# Reading Binder Edits Against a Hydrogenase Chaperone

The target was a HypC/HybG/HupF family hydrogenase formation chaperone from Pseudomonadota; proteins of this family help mature nickel-iron hydrogenases. All structures and outcomes below were computed; none comes from a binding assay.

Target sequence: MCVATPVQVVESQEVMSLCRGRNGDESVNMLLIGQQPVGTWVLSFLGWAREVIDEQRAKEIDLALDGLQQIMDGADAIDVAYHFPGLGQTAVEVGP

The starting binder was a 63-residue minibinder.

Starting binder sequence: KPAFKFSKKQLKLLLKIFRRGRENGDEVLAEIFVEIIDENTGEPRIFTSPDEVDKYFEELLKQ

In silico complex, binder last:
Amino acid sequence: MCVATPVQVVESQEVMSLCRGRNGDESVNMLLIGQQPVGTWVLSFLGWAREVIDEQRAKEIDLALDGLQQIMDGADAIDVAYHFPGLGQTAVEVGP
Amino acid sequence: KPAFKFSKKQLKLLLKIFRRGRENGDEVLAEIFVEIIDENTGEPRIFTSPDEVDKYFEELLKQ
Repeated sequence: MCVATPVQVVESQEVMSLCRGRNGDESVNMLLIGQQPVGTWVLSFLGWAREVIDEQRAKEIDLALDGLQQIMDGADAIDVAYHFPGLGQTAVEVGP
Repeated sequence: KPAFKFSKKQLKLLLKIFRRGRENGDEVLAEIFVEIIDENTGEPRIFTSPDEVDKYFEELLKQ
């Protein structure tokens, strides 16, 4: 299973832009969405930018990816409210 | 490169999180999981909706 990761454009180029994300710097193909200005967050999938996202969504996705990594590392449970804040903001953390 | 191979315990946890996200209107896992390589056939499967992700996890749990 392949997953998309959020990366931020740090050097904007027409085709291969340099982006920075949780796994370090990577060269990302921009042809699917077009060239983006420095500071733009995008979802990178297999070295291709697939969509533009805002900074808050990038943070939400990074938290989800951290939770996914903990599961892959053998965790039987994770802090769902922390790693998936859109899920738990009202249903988990508030609890009756 | 396939990113992840899941045990049945991991699949159950992921499916629980995925379904809770759908109940709350946050489909973050569906947005993240774009493509898989079917471990049995080696062929790619691209998810086009959250329902397809749910069905895929259910299929894996039944194996």

In the starting model, two binder helices did most of the work. Helix 1 ran along the target's I71, L68 and F84, with K9 paired to target D76 and the side chain of Q10 hydrogen-bonded to the backbone of I71. Helix 2 set I32 against target V3, I61 and L65, while E31 and the loop residue D26 both formed salt bridges with target R57. Binder F4, F6, Y56 and F57 gathered near target M1.

Each variant below carried one or more edits to the template, meaning the best-ranked design so far. A variant became the new template only if it ranked better.

1. The first variant carried I32F, in the middle of helix 2. Once I32F was introduced, the binder became a weaker binder by prediction, and the template stayed as it was. I32 had sat against target V3, I61 and L65, with a backbone hydrogen bond to A4. F32 had no reliably modelled placement. The larger aromatic ring probably suited this greasy pocket less well than isoleucine.

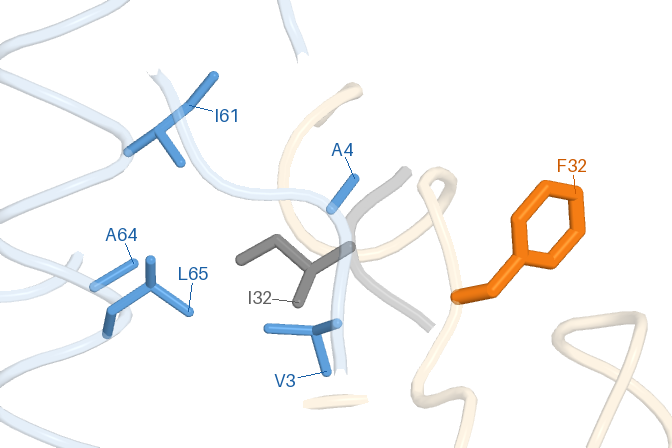
Close-up of I32F, with the old side chain gray, the new one orange and target residues V3, A4, I61, A64 and L65 blue. In every panel, a dashed line is a polar contact in that particular model; the discussion ignores those that don't recur across predictions.

2. The next variant paired E35G with I37M, both on helix 2. Together the edits seemed to help predicted binding, and this variant became the template. G35 kept the backbone hydrogen bond to target C2 but gave up the side-chain contact with F45. M37 reached C2 and L46, where I37 had touched nothing steadily. That added greasy contact may explain the gain, though the edits were not separated.

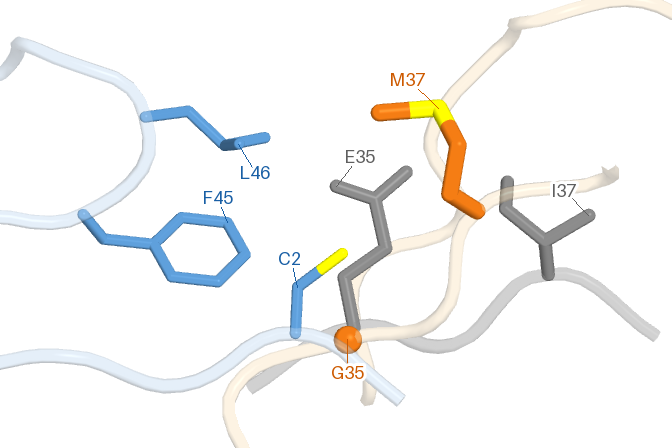
Close-up of E35G and I37M, with target residues C2, F45 and L46.

3. I36V, also on helix 2, came alone. Against the target, the I36V form was predicted to perform on a par with the template, which was kept. I36 had rested on target M1, and V36 did the same. The two side chains are both greasy and differ little in size, which probably explains the small effect.

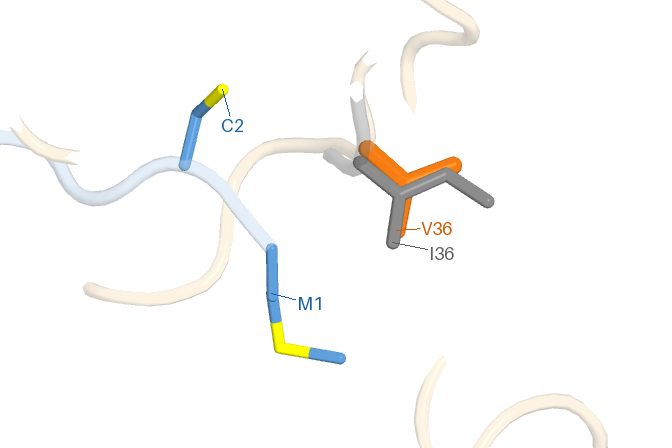
Close-up of I36V, with target residues M1 and C2.

4. This variant combined I32Y on helix 2 with F57T on helix 3. The pair was likely a large setback for binding, according to the prediction, and the template was unchanged. I32 had lain among target V3, I61, A64 and L65, and F57 had touched M1. Neither new side chain was placed with confidence. Tyrosine brings both bulk and a polar group to a greasy site, a likely problem, but F57T may have contributed.

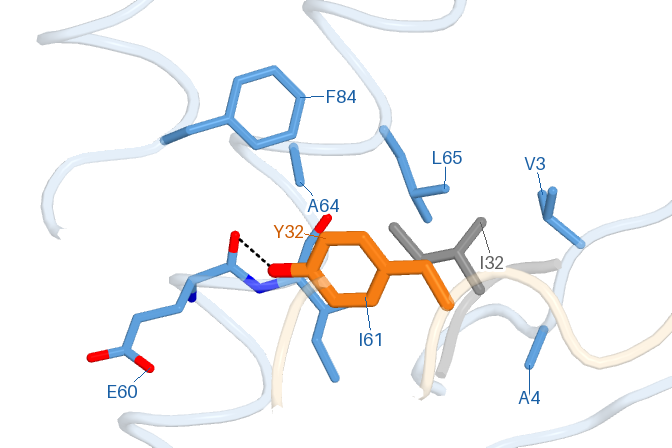
Close-up of I32Y, with target residues V3, A4, E60, I61, A64, L65 and F84.

5. D26K changed the loop between helices 1 and 2. For binding to the target, D26K was predicted to be detrimental, so the template stood. D26 had formed a salt bridge with target R57 and touched G86. K26 lay against L87 instead, and nearby V28 lost its contacts with R57 and F84. Replacing an acid with a base near an arginine probably turned attraction into repulsion.

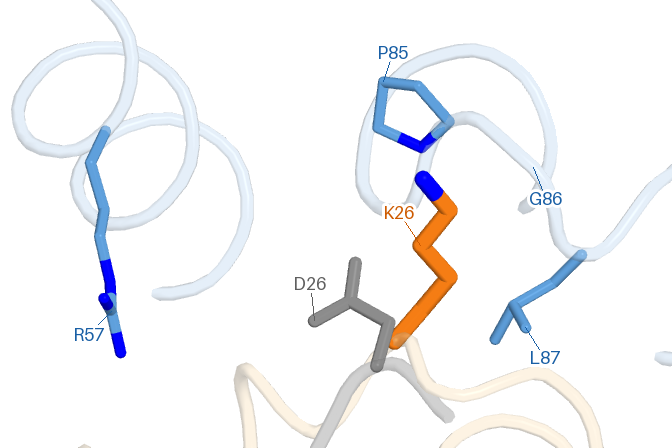
Close-up of D26K, with target residues R57, P85, G86 and L87.

6. G21I fell near the end of helix 1. The predicted binding verdict with G21I in the binder: improved, and the variant became the template. G21 had only grazed target L87, whereas I21 covered it. The whole pose also shifted: Q10 gained side-chain hydrogen bonds to the backbone of G74 and A75, while F4 lost its contacts with M1 and V3. The extra greasy surface over L87 plausibly helped.

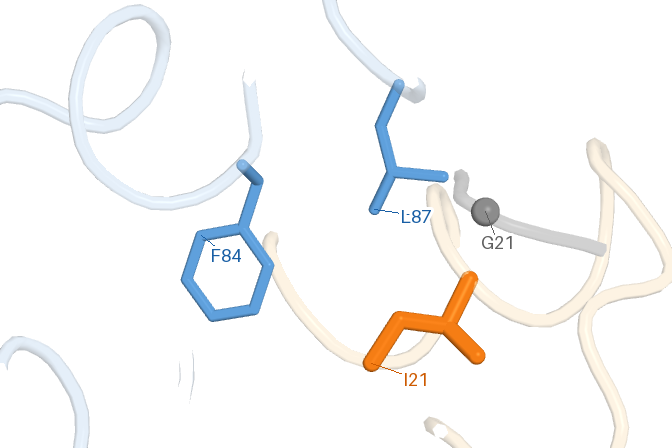
Close-up of G21I, with target residues F84 and L87.

7. Here Q10L and E23K were made together on helix 1. Once both were introduced, the binder became a much weaker binder by prediction; the template was retained. Q10's side chain had hydrogen-bonded to the backbone of target I71, G74 and A75. L10 kept only greasy contact with I71. E23 had no steady target contact, and neither did K23. Losing the polar side chain at position 10 is the likelier cost, though the edits were not tested apart.

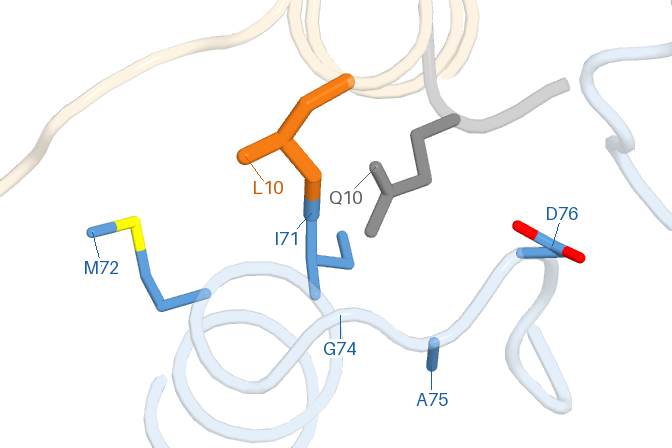
Close-up of Q10L, with target residues I71, M72, G74, A75 and D76.

8. I17W and R19I were also on helix 1. The pair seemed to hurt predicted binding badly, and the template carried on unchanged. I17 had filled a spot against target L68 and F84, while R19 had no steady contact. The model gave no dependable position for either replacement. Tryptophan's much greater bulk may not have fitted where isoleucine did, but R19I came along with it.

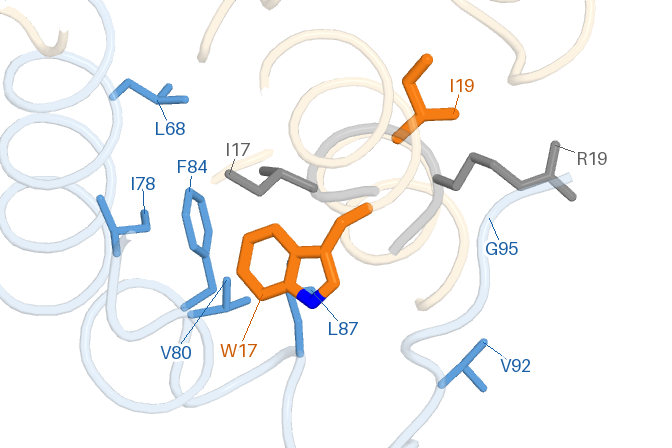
Close-up of I17W and R19I laid onto the earlier design's pose, with target residues L68, I78, V80, F84, L87, V92 and G95.

9. F4V, in the opening loop, was joined by F57L on helix 3. Against the target, this form was predicted to perform better than the template, and it took over that role. Since the G21I shift, neither phenylalanine had held a steady target contact. V4 only brushed M72, and L57 touched nothing. The contacts do not explain the gain.

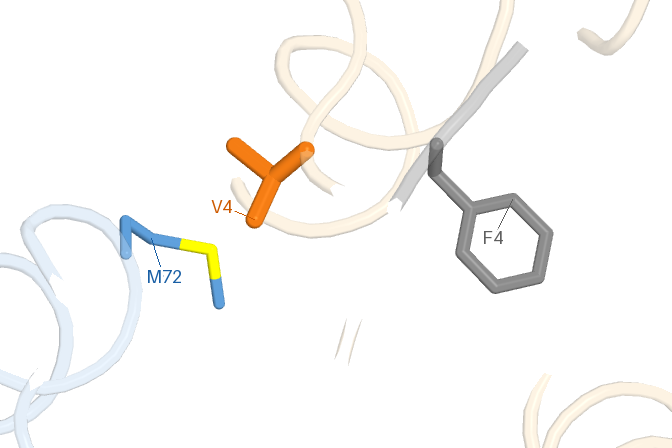
Close-up of F4V, with target residue M72.

10. K1R and V4I both altered the opening loop. The pair was likely a wash for predicted binding, so the template was kept. K1 had grazed target Q69 and V4 had grazed M72; neither R1 nor I4 held a steady contact. Both swaps preserved the character of the side chain, basic for basic and greasy for greasy, at positions contributing little.

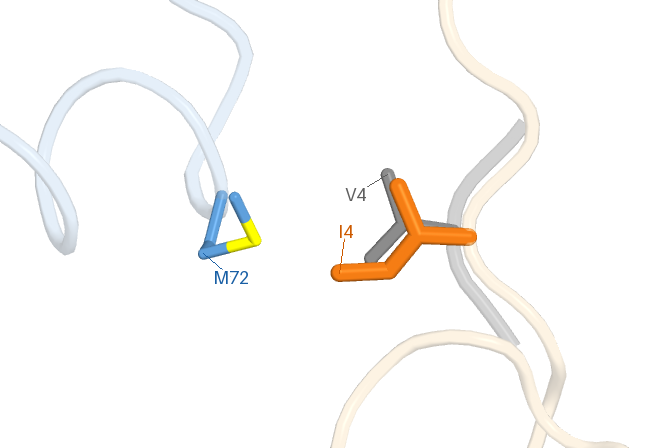
Close-up of V4I, with target residue M72.

11. K9R on helix 1 came with F33L on helix 2. For binding to the target, the combination was predicted to be detrimental, and the template remained. R9 stayed beside target D76 and formed a salt bridge with it. L33, however, only skimmed L68, which F33 had covered. The loss of aromatic surface may have outweighed the added charge pairing, but no variant isolated either edit.

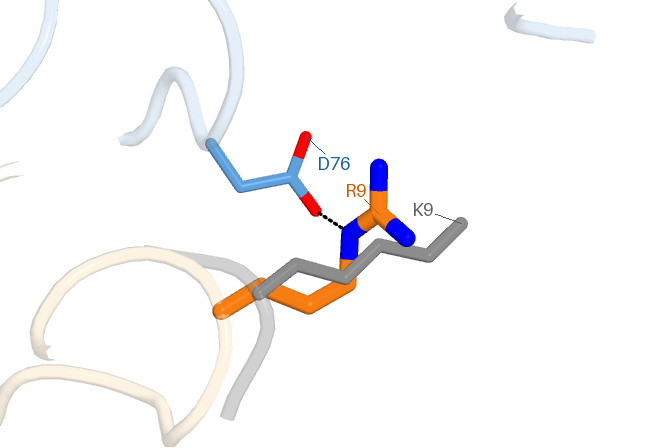
Close-up of K9R, with target residue D76.

12. Four edits arrived together: S7T, N24A, I36V and D54E. The predicted binding verdict with all four in the binder: worsened, by a wide margin, so none was carried forward. I36 now touched target V3, L68 and M72; V36 touched only M1. A24 still met L87, and D54 and E54 had no steady contact. The pose moved, and Q10 lost its hydrogen bonds to G74 and A75. That polar loss may have mattered, but the cause cannot be assigned to one edit.

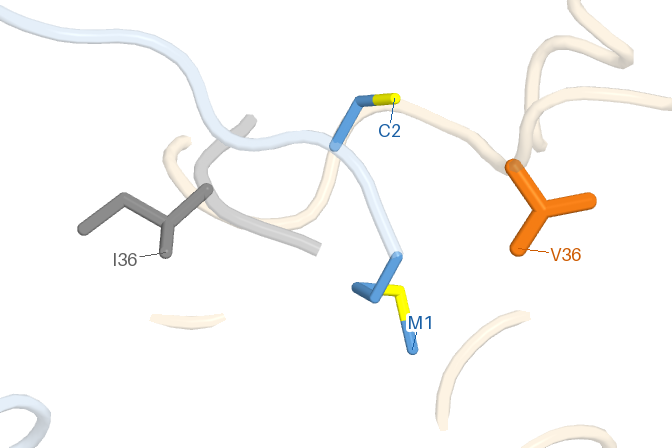
Close-up of I36V with the old binder laid onto the new pose, and target residues M1 and C2.

13. L13K on helix 1 was combined with I36V on helix 2. Once they were introduced, the binder became a much weaker binder by prediction, and the template survived. L13 had rested on target I71 and A77. K13 instead formed a salt bridge with D76 and hydrogen bonds to the backbone of A75 and D76. New polar contacts evidently did not compensate in the model, perhaps because a charge replaced greasy contact. V36 again met only M1, so blame is shared.

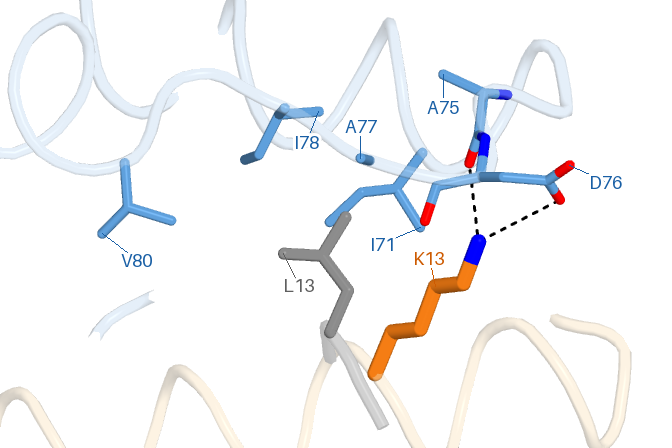
Close-up of L13K, with target residues I71, A75, D76, A77, I78 and V80.

14. F33A and E39L were both on helix 2. The pair seemed to hurt predicted binding, and the template was unchanged. L39 touched target M1 and V3, one residue more than E39 had. A33 shrank to a faint contact with L68. The small alanine probably left part of that greasy surface uncovered, although E39L's own effect is unknown.

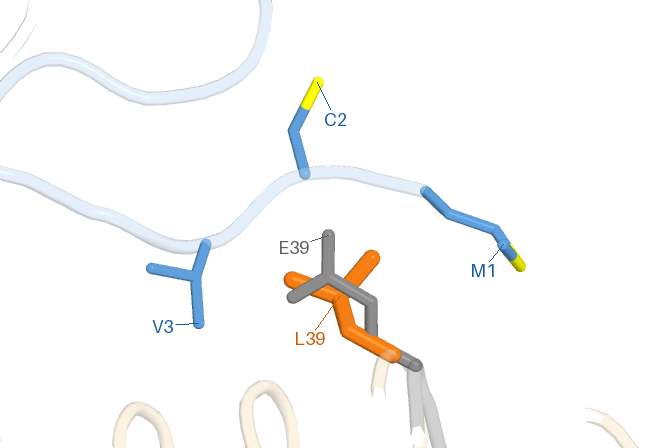
Close-up of E39L, with target residues M1, C2 and V3.

15. This variant joined Q10D and R20A on helix 1 with M37S and E39Q on helix 2. Against the target, it was predicted to perform far worse than the template, which was kept. Q10 had bonded to the backbone of target I71, G74 and A75, R20 had lain on L87, and E39 on M1. None of the four new side chains had a trustworthy placement. Aspartate is shorter than glutamine and charged, which may suit position 10 poorly, but four edits confound the result.

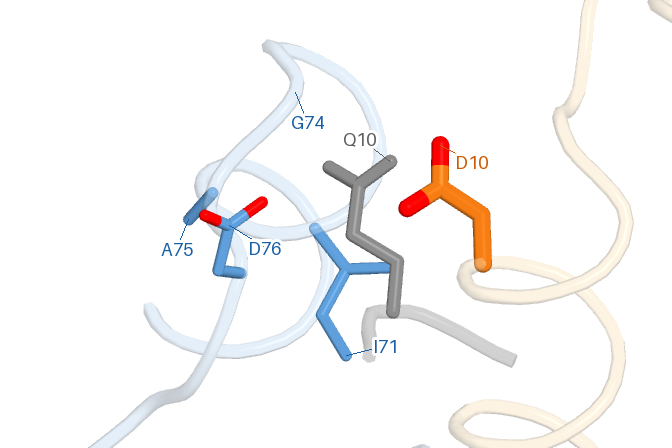
Close-up of Q10D, with target residues I71, G74, A75 and D76.

16. I17P on helix 1 was paired with I32S on helix 2. The pair was likely a severe setback for predicted binding, and the template held. I17 had contacted target V80 and F84; I32 had contacted V3 and L65. Neither P17 nor S32 could be positioned with confidence. Proline commonly disrupts helices, and serine offers little greasy surface, so either could have done harm.

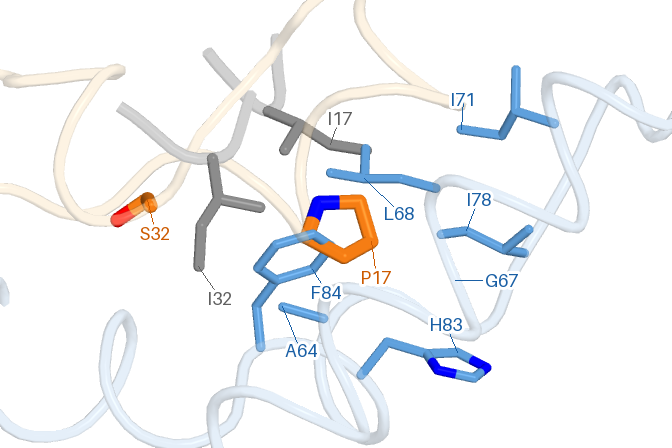
Close-up of I17P and I32S laid onto the earlier design's pose, with target residues A64, G67, L68, I71, I78, H83 and F84.

17. I17Y and N24H were both on helix 1. For binding to the target, they were predicted to be strongly detrimental, and the template stayed. Y17 gained a side-chain hydrogen bond to the backbone of target A64 and touched G67, L68, I71, I78 and F84. H24 stayed on L87. Yet Q10 lost its hydrogen bonds to G74 and A75. The bulkier tyrosine may have disturbed the fit nearby, so more contacts at one residue did not mean a better prediction.

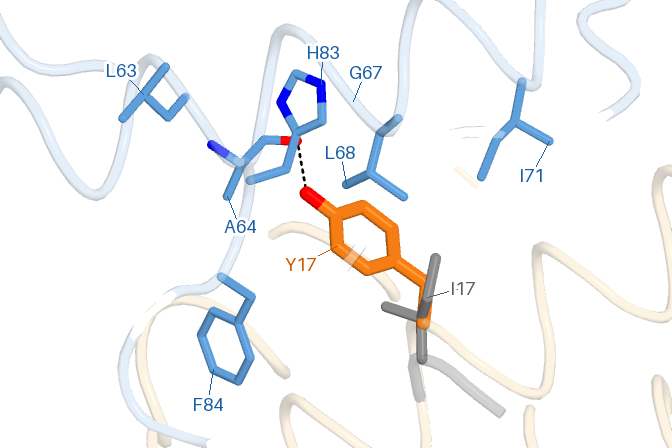
Close-up of I17Y, with target residues L63, A64, G67, L68, I71, H83 and F84.

18. K1S and A3P in the opening loop were combined with F18L and R20M on helix 1. The predicted binding verdict with these edits in the binder: improved, and the variant became the template. M20 kept R20's contact with target L87 and added V80. Positions 1, 3 and 18 had no steady contact after the change. Uncharged, greasy methionine plausibly suited this patch better than arginine, but the four edits were not separated.

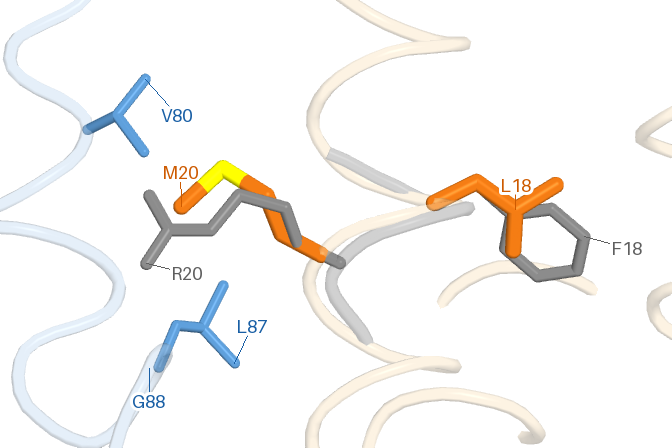
Close-up of R20M and F18L, with target residues V80, L87 and G88.

The last variant was the best overall, and it was predicted to bind far better than the starting design.

Final binder sequence: SPPVKFSKKQLKLLLKILRMIRENGDEVLAEIFVGIMDENTGEPRIFTSPDEVDKYLEELLKQ

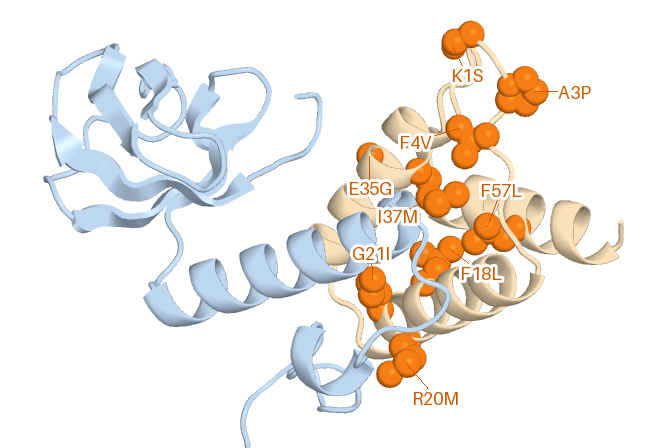
The whole final complex, with the target pale blue, the binder pale orange and the side chains that differ from the start shown as orange spheres.

What does this target want from a binder? The predictions favor a greasy face on helix 1. Position 17 was best left as isoleucine: tryptophan, tyrosine and proline all came in variants that fell far, though always with a second edit. L13 belongs beside target I71 and A77, and lysine there looked risky. Isoleucine at position 21 has the clearest support, having been tested alone over L87. Methionine at 20 is promising beside V80 and L87, with less certainty.

At position 10, the predictions favor glutamine, whose side chain can bond to the backbone of target I71, G74 and A75; leucine and aspartate both appeared in much weaker variants. An acid at 26 suits target R57, and a base there should be avoided.

On helix 2, isoleucine at 32 fits the greasy site around V3 and L65. Phenylalanine alone was worse, and tyrosine and serine accompanied larger losses. Keeping phenylalanine at 33 against L68 is sensible, though its replacements were never isolated. Valine at 36 was harmless alone early on, but its later appearances came in poor combinations, so isoleucine is the safer choice.